Side-chain substitutions in a minibinder directed at a Salegentibacter DUF4377 protein

A surface built from β-strands and acidic loops poses a difficult chemical problem. Its backbone groups and carboxylates are well solvated, and a binder must compensate for the water it displaces while fitting around the aromatic side chains that lie among them. The target in this study, a DUF4377 domain-containing protein from Salegentibacter, presented such a surface.

Target sequence: MKKILPVLISIFFVACSKDDDSKNIPITEENIVISQNEIYEYDLEFPGDEDGFSITRQAVNCEISKIEQDSITGNFIYTYKPEAGFTGTDTVEITHNAYSISRDEAYNVRIIRINIEARK

Starting minibinder, 64 residues: MLTEEEIEILKERKKELQEKAGLSITFNDYGGKIAFIDEKNNSAWGLRFFKKKFKKKLKKILKQ

Here is the predicted structure of the unmutated complex.
């Protein structure tokens, strides 16, 4: 029984900045359908100078899956394009991070989960 | 909202951040929304994310 306990404890203790995200981190879930030739864009906007976005679960069946800054608006844009010939479901998770002055550390605000179905 | 002087300081530090942490600094054409983006385009952060307590977080990034 000790083997199971150390594994679970180790997982929680290793995530030092993750201890602050222990409870009700909201998940915004999007389900979209695109053709396999289509480029999908998600406007993350500009979250403010104290905030950021990270891809924390990367899409797998894609030619493009990235975050850039739009040079005109300054908004962050997530872009997805399926791998050539791919049909089926792909998933990406993007985490919104913010800086907490009172905790003197970054924390997670919410997770955006995008489920992408690519069709012929 | 950023002054010309602040922008120049960020440009001087851009090379250091790219070399040590793989971060790019970007500027938009409308109002100076400045971001750091990693070289693999997996993350993007606002300029002040590294505020008062940024030294610990920045040290970790720069030592990678």
């Amino acid at each position: 029984m000790k083997k199971i306990l150390p594994v679970l404890i180790s997982i929680f203790f290793v995530a030092c900045s993750k201890d602050d995200d222990s409870k009700n981190i909201p998940i915004t879930e999007e389900n979209i359908v695109i053709s396999q030739n289509e480029i999908y864009e998600y406007d993350l906007e500009f979250p403010g100078d104290e905030d950021g976005f990270s891809i924390t679960r990367q899409a797998v069946n894609c030619e493009i899956s990235k975050i850039e800054q739009d040079s005109i608006t300054g908004n962050f844009i997530y872009t997805y394009k399926p791998e050539a010939g791919f049909t089926g479901t792909d998933t990406v998770e993007i985490t919104h991070n913010a800086y907490s002055i009172s905790r003197d550390e970054a924390y997670n605000v919410r997770i955006i989960r995008i489920n992408i179905e690519a069709r012929k | 909202m950023l002054t010309e002087e602040e922008i120049e300081i960020l440009k001087e530090r851009k090379k250091e951040l790219q070399e040590k942490a793989g971060l790019s600094i970007t500027f938009n054409d409308y109002g100076g929304k400045i971001a750091f983006i990693d070289e693999k385009n997996n993350s993007a952060w606002g300029l002040r994310f590294f505020k008062k307590k940024f030294k610990k977080k920045l040290k970790k990034i720069l030592k990678q």

All structures and binding outcomes were computed, and none was tested by experiment. Each trial was made from, and compared with, the best design to that point, here called the parent sequence.

1. The substitution I37K replaced an isoleucine in the binder's second strand that lay against target Glu68 and Gln69. Predicted affinity fell below that of the parent sequence. The lysine formed a salt bridge with target Glu68 and a hydrogen bond to the Ile67 backbone, but binder Thr26 and Asp29 lost their hydrogen bonds to the target. The new ion pair apparently did not repay the lost bonds and nonpolar contact.

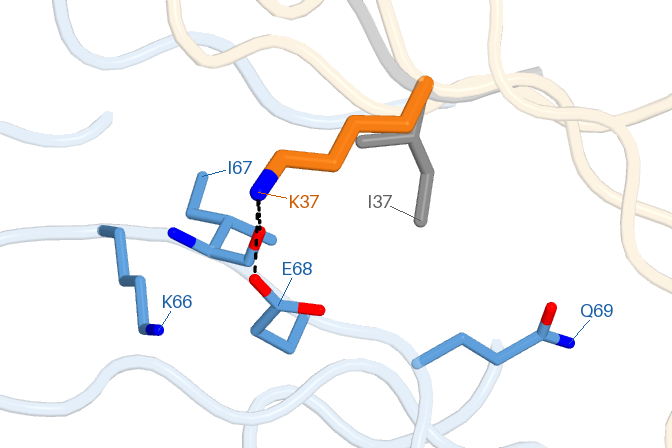
I37K beside target Lys66 to Gln69, with the old side chain in gray, the new one in orange and target residues in blue. Here and below, any dashes link polar atoms that lie close in one sampled model; only those that persist from model to model count as bonds in the text.

2. N41H altered a binder loop residue that touched target Lys66 and hydrogen-bonded to the Ile67 backbone. The variant was predicted to be on par with the parent sequence and was not retained. Histidine reproduced the asparagine's contacts, which may explain the tolerance, and binder Asn42 added a hydrogen bond to target Gln58 without evident benefit.

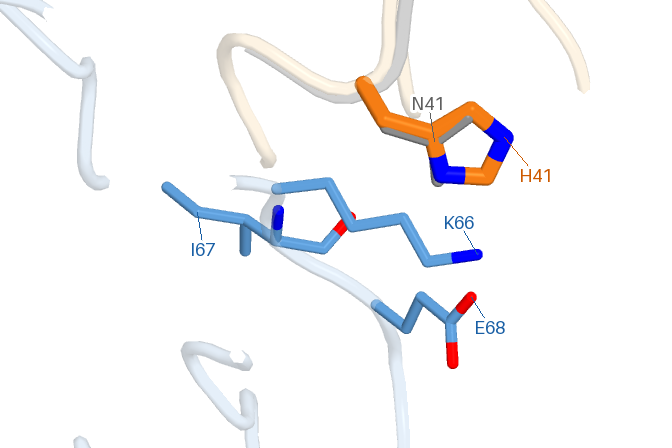
N41H with target Lys66, Ile67 and Glu68.

3. A35P placed proline in the binder's second strand, where alanine had rested on target Phe76. Binding was expected to be weaker than that of the parent sequence. Proline kept that contact and reached target Gln69, but the hydrogen bonds from binder Thr26 and Asp29 disappeared. Having a constrained backbone and no amide hydrogen, proline may have distorted the sheet.

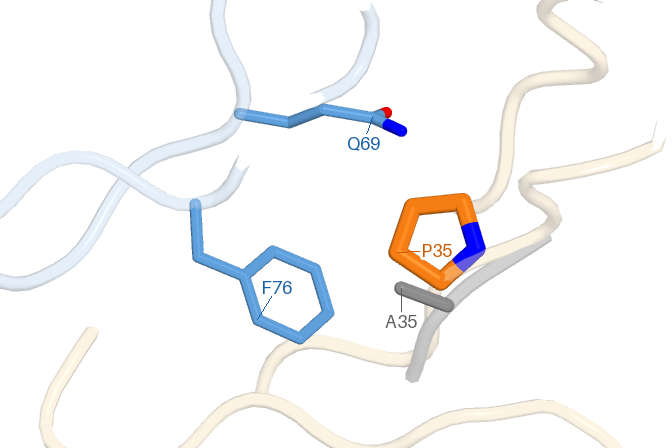
A35P with target Gln69 and Phe76.

4. A44F+R48H changed binder Ala44, a third-strand residue that paired with the target Phe53 backbone and touched Phe76, and binder Arg48, a second-helix residue in contact with target Asp49. The variant was predicted to bind far less strongly, and no reliable complex emerged. Crowding of the paired strands by a phenyl ring was a plausible cause, although the substitutions were not separated.

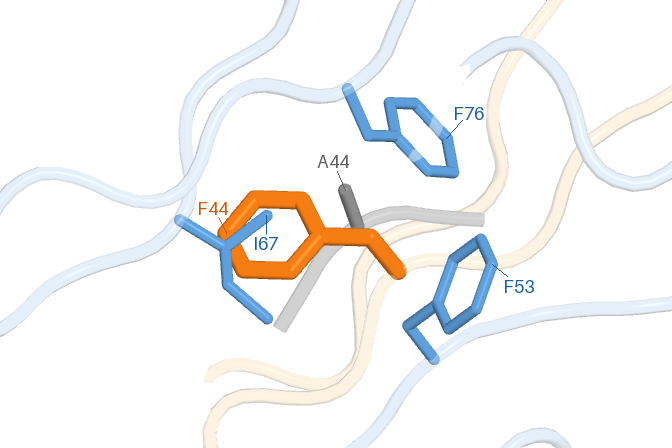
A44F with target Phe53, Ile67 and Phe76.

5. N28Q+R48K lengthened a first-strand binder residue that touched target Gly74 and exchanged the arginine beside target Asp49 for lysine. Computed binding strength seemed level with the parent sequence, which was kept. Binder Gln28 only grazed target Gln69, while Lys48 preserved the backbone bond and contacted target Asp49 and Glu50. Either cation appeared acceptable beside this acidic loop.

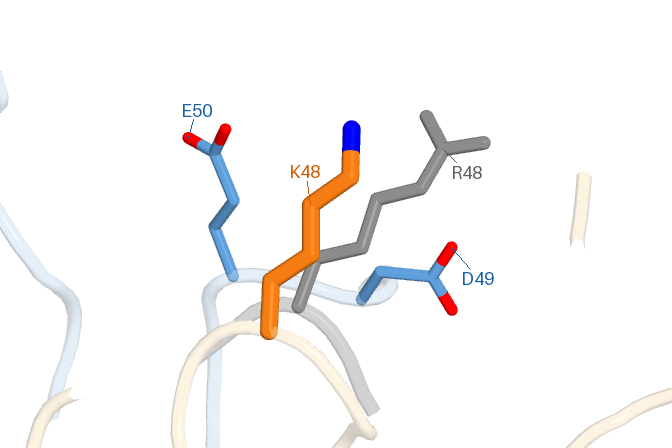
R48K with target Asp49 and Glu50.

6. N41W+L47R replaced the binder loop asparagine that engaged target Lys66 and Ile67, together with a second-helix leucine whose backbone bonded to target Asp49. Predicted affinity stood far below that of the parent sequence, and the binder could not be placed with confidence. The indole may have been too bulky for the loop, but this trial alone could not assign the loss.

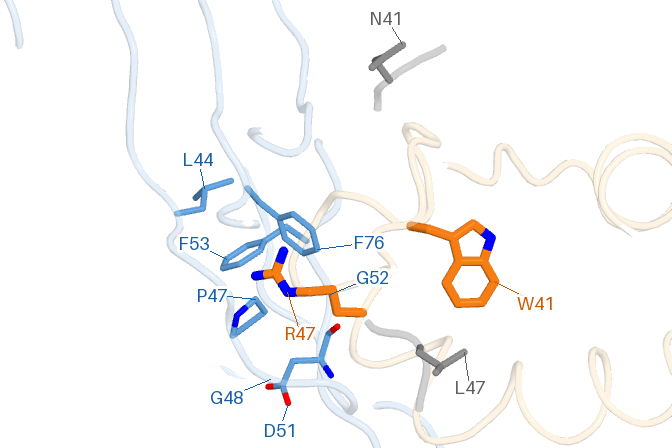
N41W+L47R laid onto the earlier design's pose, with target residues including Pro47, Asp51, Phe53 and Phe76.

7. K33F removed a second-strand binder lysine that lay against target Phe46 and Gly74, bonded to the Thr73 backbone and used its own backbone to bond to Gln69. The modelled binder was likely far looser than the parent sequence and had no dependable bound position. Phenylalanine lacks both the flexibility and the terminal hydrogen-bond donor of lysine, and either loss could have mattered.

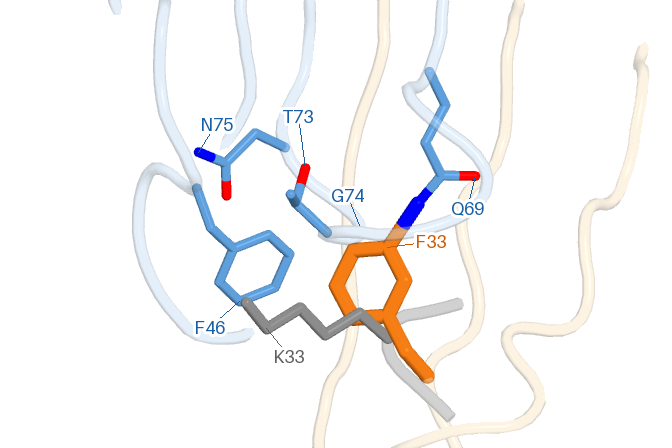
K33F with target Phe46, Gln69 and Thr73 to Asn75.

8. K33F+N41E combined the same lysine replacement with a glutamate at the binder loop position that met target Lys66 and Ile67. Binding was again expected to be far weaker, and the pose remained uncertain. Because K33F had produced such a loss alone, little could be learned about the glutamate.

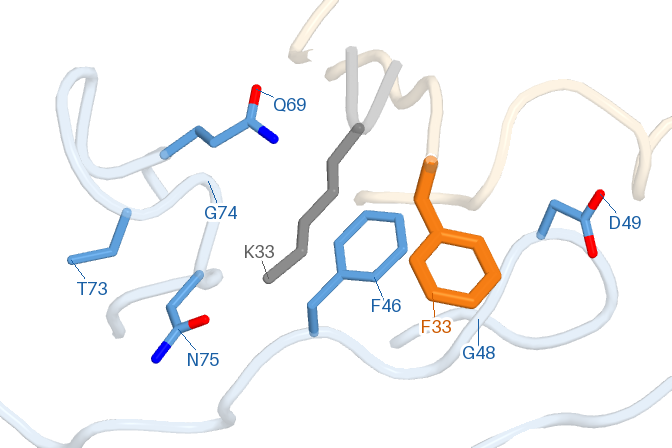
K33F with target residues including Phe46, Asp49, Gln69 and Thr73.

9. W45Y+F49N changed two binder aromatics. Trp45, in the third strand, had covered target Gly52, while Phe49, in the second helix, had bonded through its backbone to target Asp49 and lain among Glu50, Asp51, Asn97, Ala98, Tyr99 and Ala106. The variant was predicted to bind more strongly and became the parent sequence. Binder Tyr45 made only light contact, whereas Asn49 kept the backbone bond and added hydrogen bonds to target Asn97 and the Glu50 backbone. An amide probably suited these polar surroundings better than a phenyl ring, although the gain belonged to the pair. Elsewhere, binder Tyr30 settled against target Gln69 to Ser71 as binder Thr26 and Asp29 lost their hydrogen bonds.

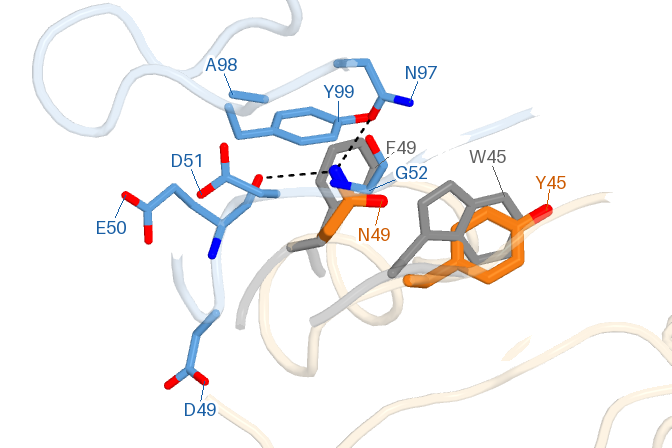
W45Y+F49N with target Asp49 to Gly52 and Asn97 to Tyr99.

10. N28Q+D29E added a methylene group to each of two first-strand binder residues: Asn28, which by now hydrogen-bonded to target Gln69, and Asp29, which had no persistent partner. Computed binding strength seemed higher, and both substitutions were carried forward. Gln28 retained the bond and Glu29 merely brushed the same target residue, so the contacts did not explain the improvement.

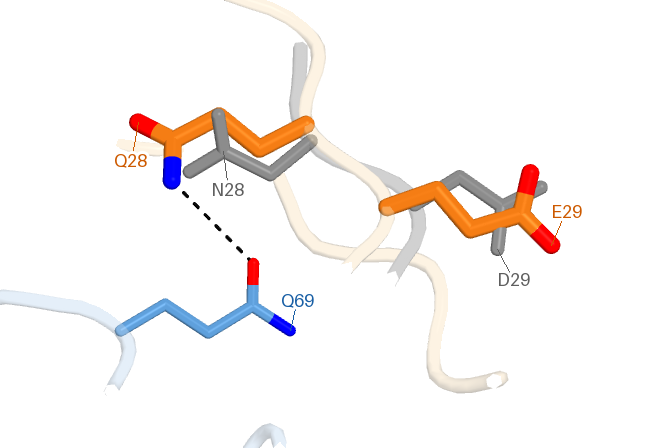
N28Q+D29E with target Gln69.

11. Y45W restored the binder's original tryptophan where tyrosine had lightly touched target Asp51, Gly52 and Phe76. Predicted affinity dropped below that of the parent sequence. The indole also made only glancing contacts, and binder Leu47 lost its backbone bond to target Asp49. Tyrosine was thus favored in its own right here, perhaps because the smaller ring let the adjoining helix seat more closely.

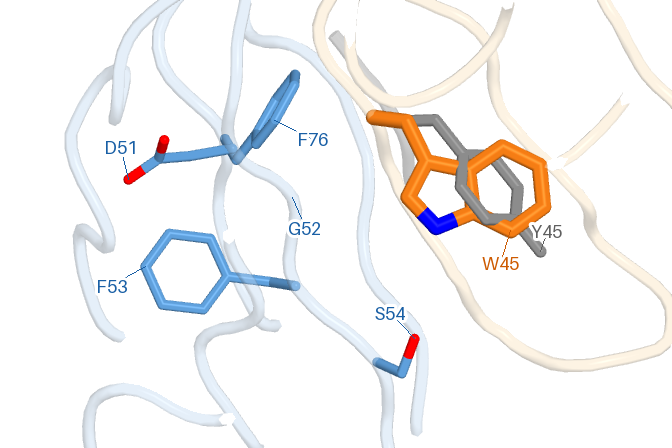
Y45W with target Asp51 to Ser54 and Phe76.

12. I34Y enlarged a second-strand binder residue in marginal contact with target Phe46. Modelled binding was about as tight as before, and the parent sequence was kept. Tyrosine only skimmed target Phe46 and Gln69, suggesting that this position contributed little to the interface.

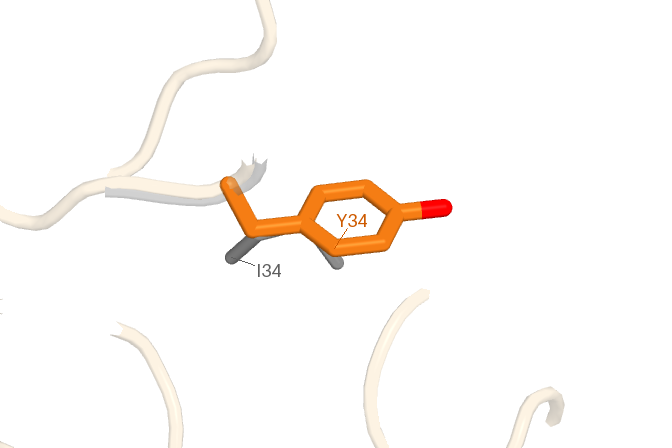
I34Y, with no target residue close enough to be drawn.

13. N49S shortened the binder asparagine that hydrogen-bonded to target Asn97 and the Glu50 backbone. Binding was expected to be weaker than that of the parent sequence. Serine maintained the backbone bond to target Asp49 and still touched Glu50 and Asp51, but the other hydrogen bonds were lost. Its hydroxyl probably could not span the partners that the amide had reached.

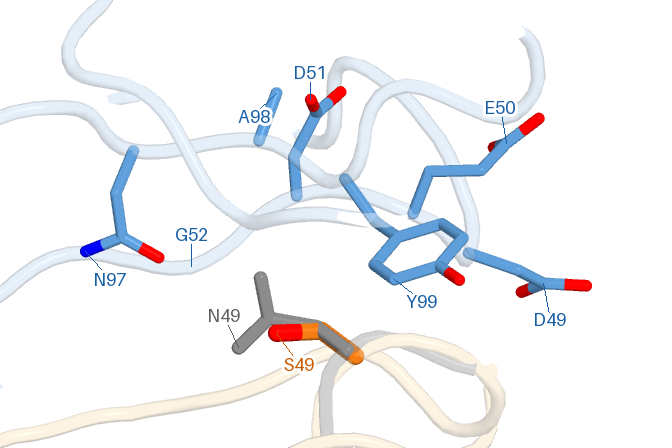
N49S with target Asp49 to Gly52 and Asn97 to Tyr99.

14. L47R introduced a positive charge in the binder's second helix, where leucine had engaged target Asp49 only through the backbone. The variant was predicted to bind more strongly and became the parent sequence. Arginine kept the bond and also lay against Asp49, as did binder Met1. Attraction to the acidic loop was a likely contributor, although no salt bridge was assigned to Arg47. The result pointed to N41W as the liability in trial 6, albeit in a different background.

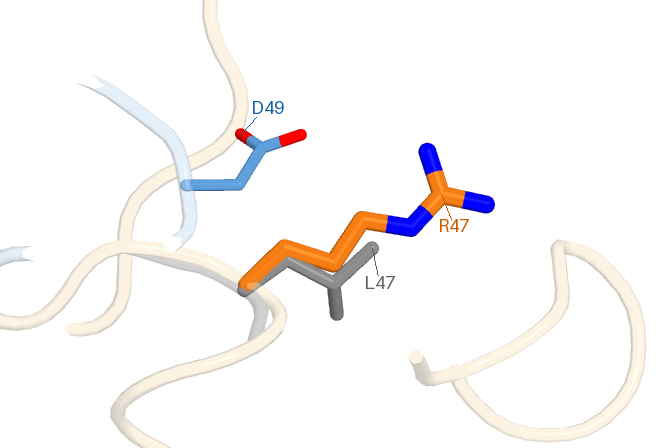
L47R with target Asp49.

15. A44Y+N49S replaced the binder alanine beside target Phe53 and Phe76, along with the asparagine that bonded to target Glu50 and Asn97. Computed binding strength seemed far lower than for the parent sequence. Binder Tyr44 preserved the strand pairing and reached the target Ile67 backbone, but binder Asn41 lost its hold on Lys66 and Ile67, and Ser49 made no bond to target Asn97. As N49S alone had cost less, the tyrosine probably added to the loss by displacing the binder loop.

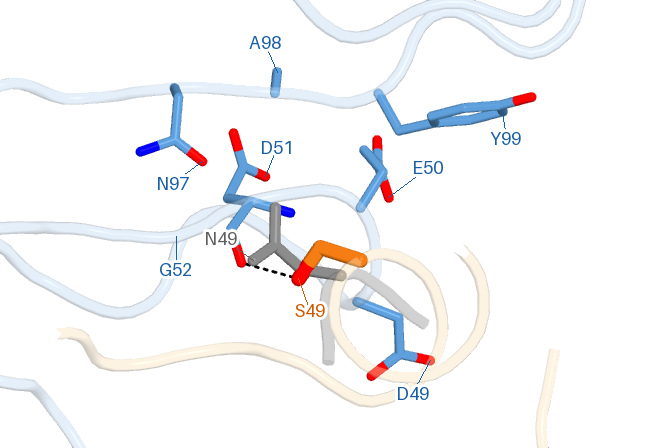
N49S with target residues including Glu50, Asp51 and Asn97.

16. R47A truncated the binder arginine that lay against target Asp49 and bonded to its backbone. Predicted affinity stood below that of the parent sequence. Alanine scarcely reached Asp49, and both the backbone bond and the binder Met1 contact vanished. With leucine and alanine each less favorable than arginine, a long cationic side chain appeared to suit this position.

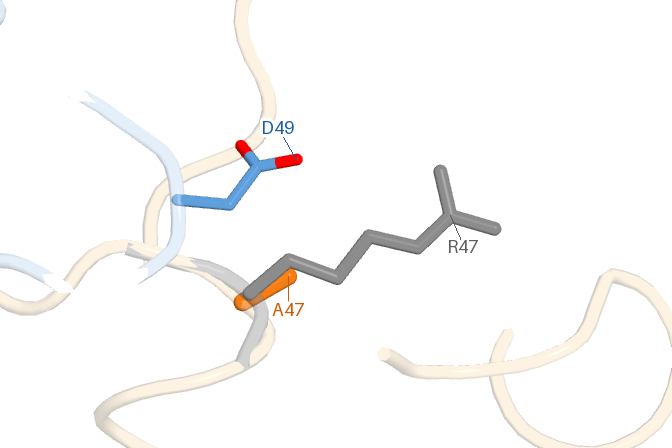
R47A with target Asp49.

17. Y45W+N49A exchanged the binder tyrosine near target Gly52 and removed the amide directed at target Glu50 and Asn97. The modelled binder was likely looser than the parent sequence. Trp45 contacted target Gly52 and Asn97, and Ala49 touched target Glu50, Asp51 and Tyr99, but the amide's hydrogen bonds were gone and binder Asn41 lost its backbone pairing. Added packing apparently failed to replace the polar interactions, though the share of each substitution was unresolved.

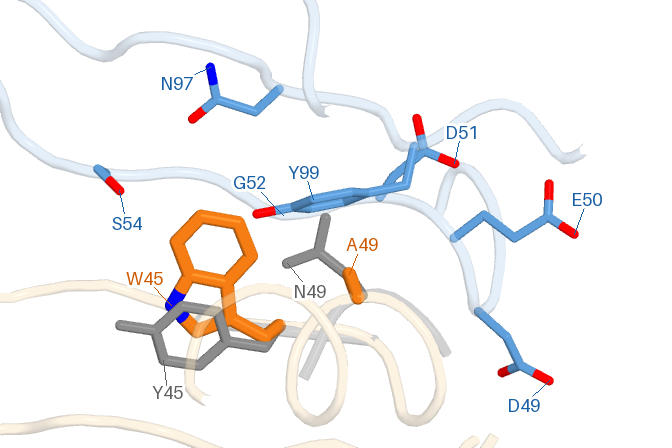
Y45W+N49A with target Asp49 to Gly52, Ser54, Asn97 and Tyr99.

18. K33S+N49R shortened the binder lysine that now engaged target Asn75 as well as Phe46, Gln69, Thr73 and Gly74, and replaced the asparagine bonded to target Glu50 and Asn97. Binding was expected to be far weaker than that of the parent sequence. Binder Arg49 kept the asparagine's hydrogen-bond partners, whereas Ser33 retained only contact with target Phe46. This contrast, together with trial 7, implicated the missing lysine, although a cost from arginine could not be excluded.

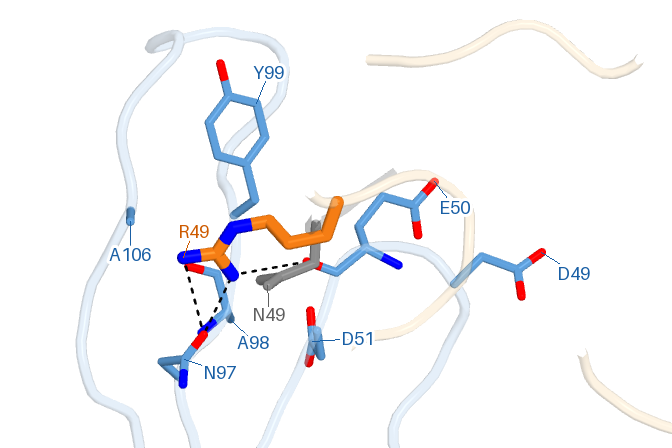
N49R with target Asp49 to Asp51, Asn97 to Tyr99 and Ala106.

19. G46A added a methyl group to the binder loop glycine whose backbone paired with target Asp51. The variant was predicted to bind about as strongly as the parent sequence and was not adopted. Alanine kept the pairing and touched target Phe46 and Asp49, while binder Arg47 lost its interactions with Asp49. The gains and losses may have cancelled.

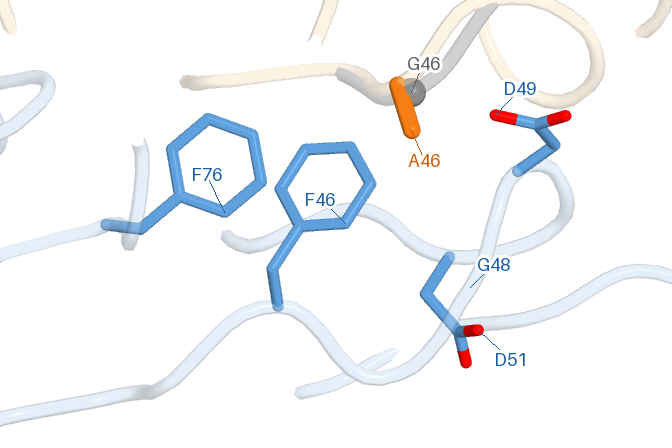
G46A with target Phe46, Gly48, Asp49, Asp51 and Phe76.

The best design overall was that of trial 14, carrying N28Q+D29E+W45Y+L47R+F49N. Its interface was modelled with confidence, and its predicted binding was far better than that of the starting minibinder.

Final sequence: MLTEEEIEILKERKKELQEKAGLSITFQEYGGKIAFIDEKNNSAYGRRNFKKKFKKKLKKILKQ

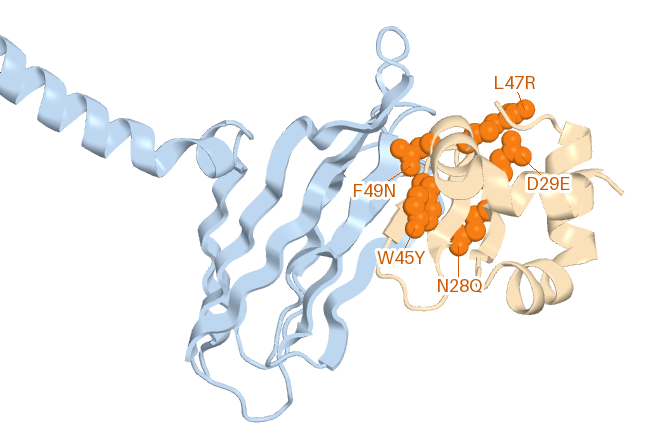
The final complex, with the target in pale blue, the binder in pale orange and the side chains that differ from the start as orange spheres.

Taken together, the predictions favored a binder anchored by backbone hydrogen bonds, with binder positions 41, 42, 44 and 46 paired to target Ile67, Ile55, Phe53 and Asp51, respectively, and positions 47 to 49 converging on target Asp49. Near this acidic loop, the preferred binder residues were arginine at 47, arginine or lysine at 48, and asparagine at 49, whose amide could reach target Asn97 and the Glu50 backbone. Tyrosine was favored over tryptophan at 45. Elsewhere, the models favored lysine at binder position 33 to engage target Thr73 to Asn75, alanine at 35 and 44 against target Phe76, isoleucine over lysine at 37, and asparagine or histidine at 41. Binder Gln28 and Glu29 helped as a pair, for reasons that remained unclear.

The predictions argued against replacing binder Lys33, placing proline at 35, or shortening the side chains at 47 and 49. On the less direct evidence of paired substitutions, they also disfavored aromatic rings at 44 and tryptophan at 41. New contacts generally brought no predicted benefit when they displaced the backbone hydrogen bonds formed by binder residues 41 to 49.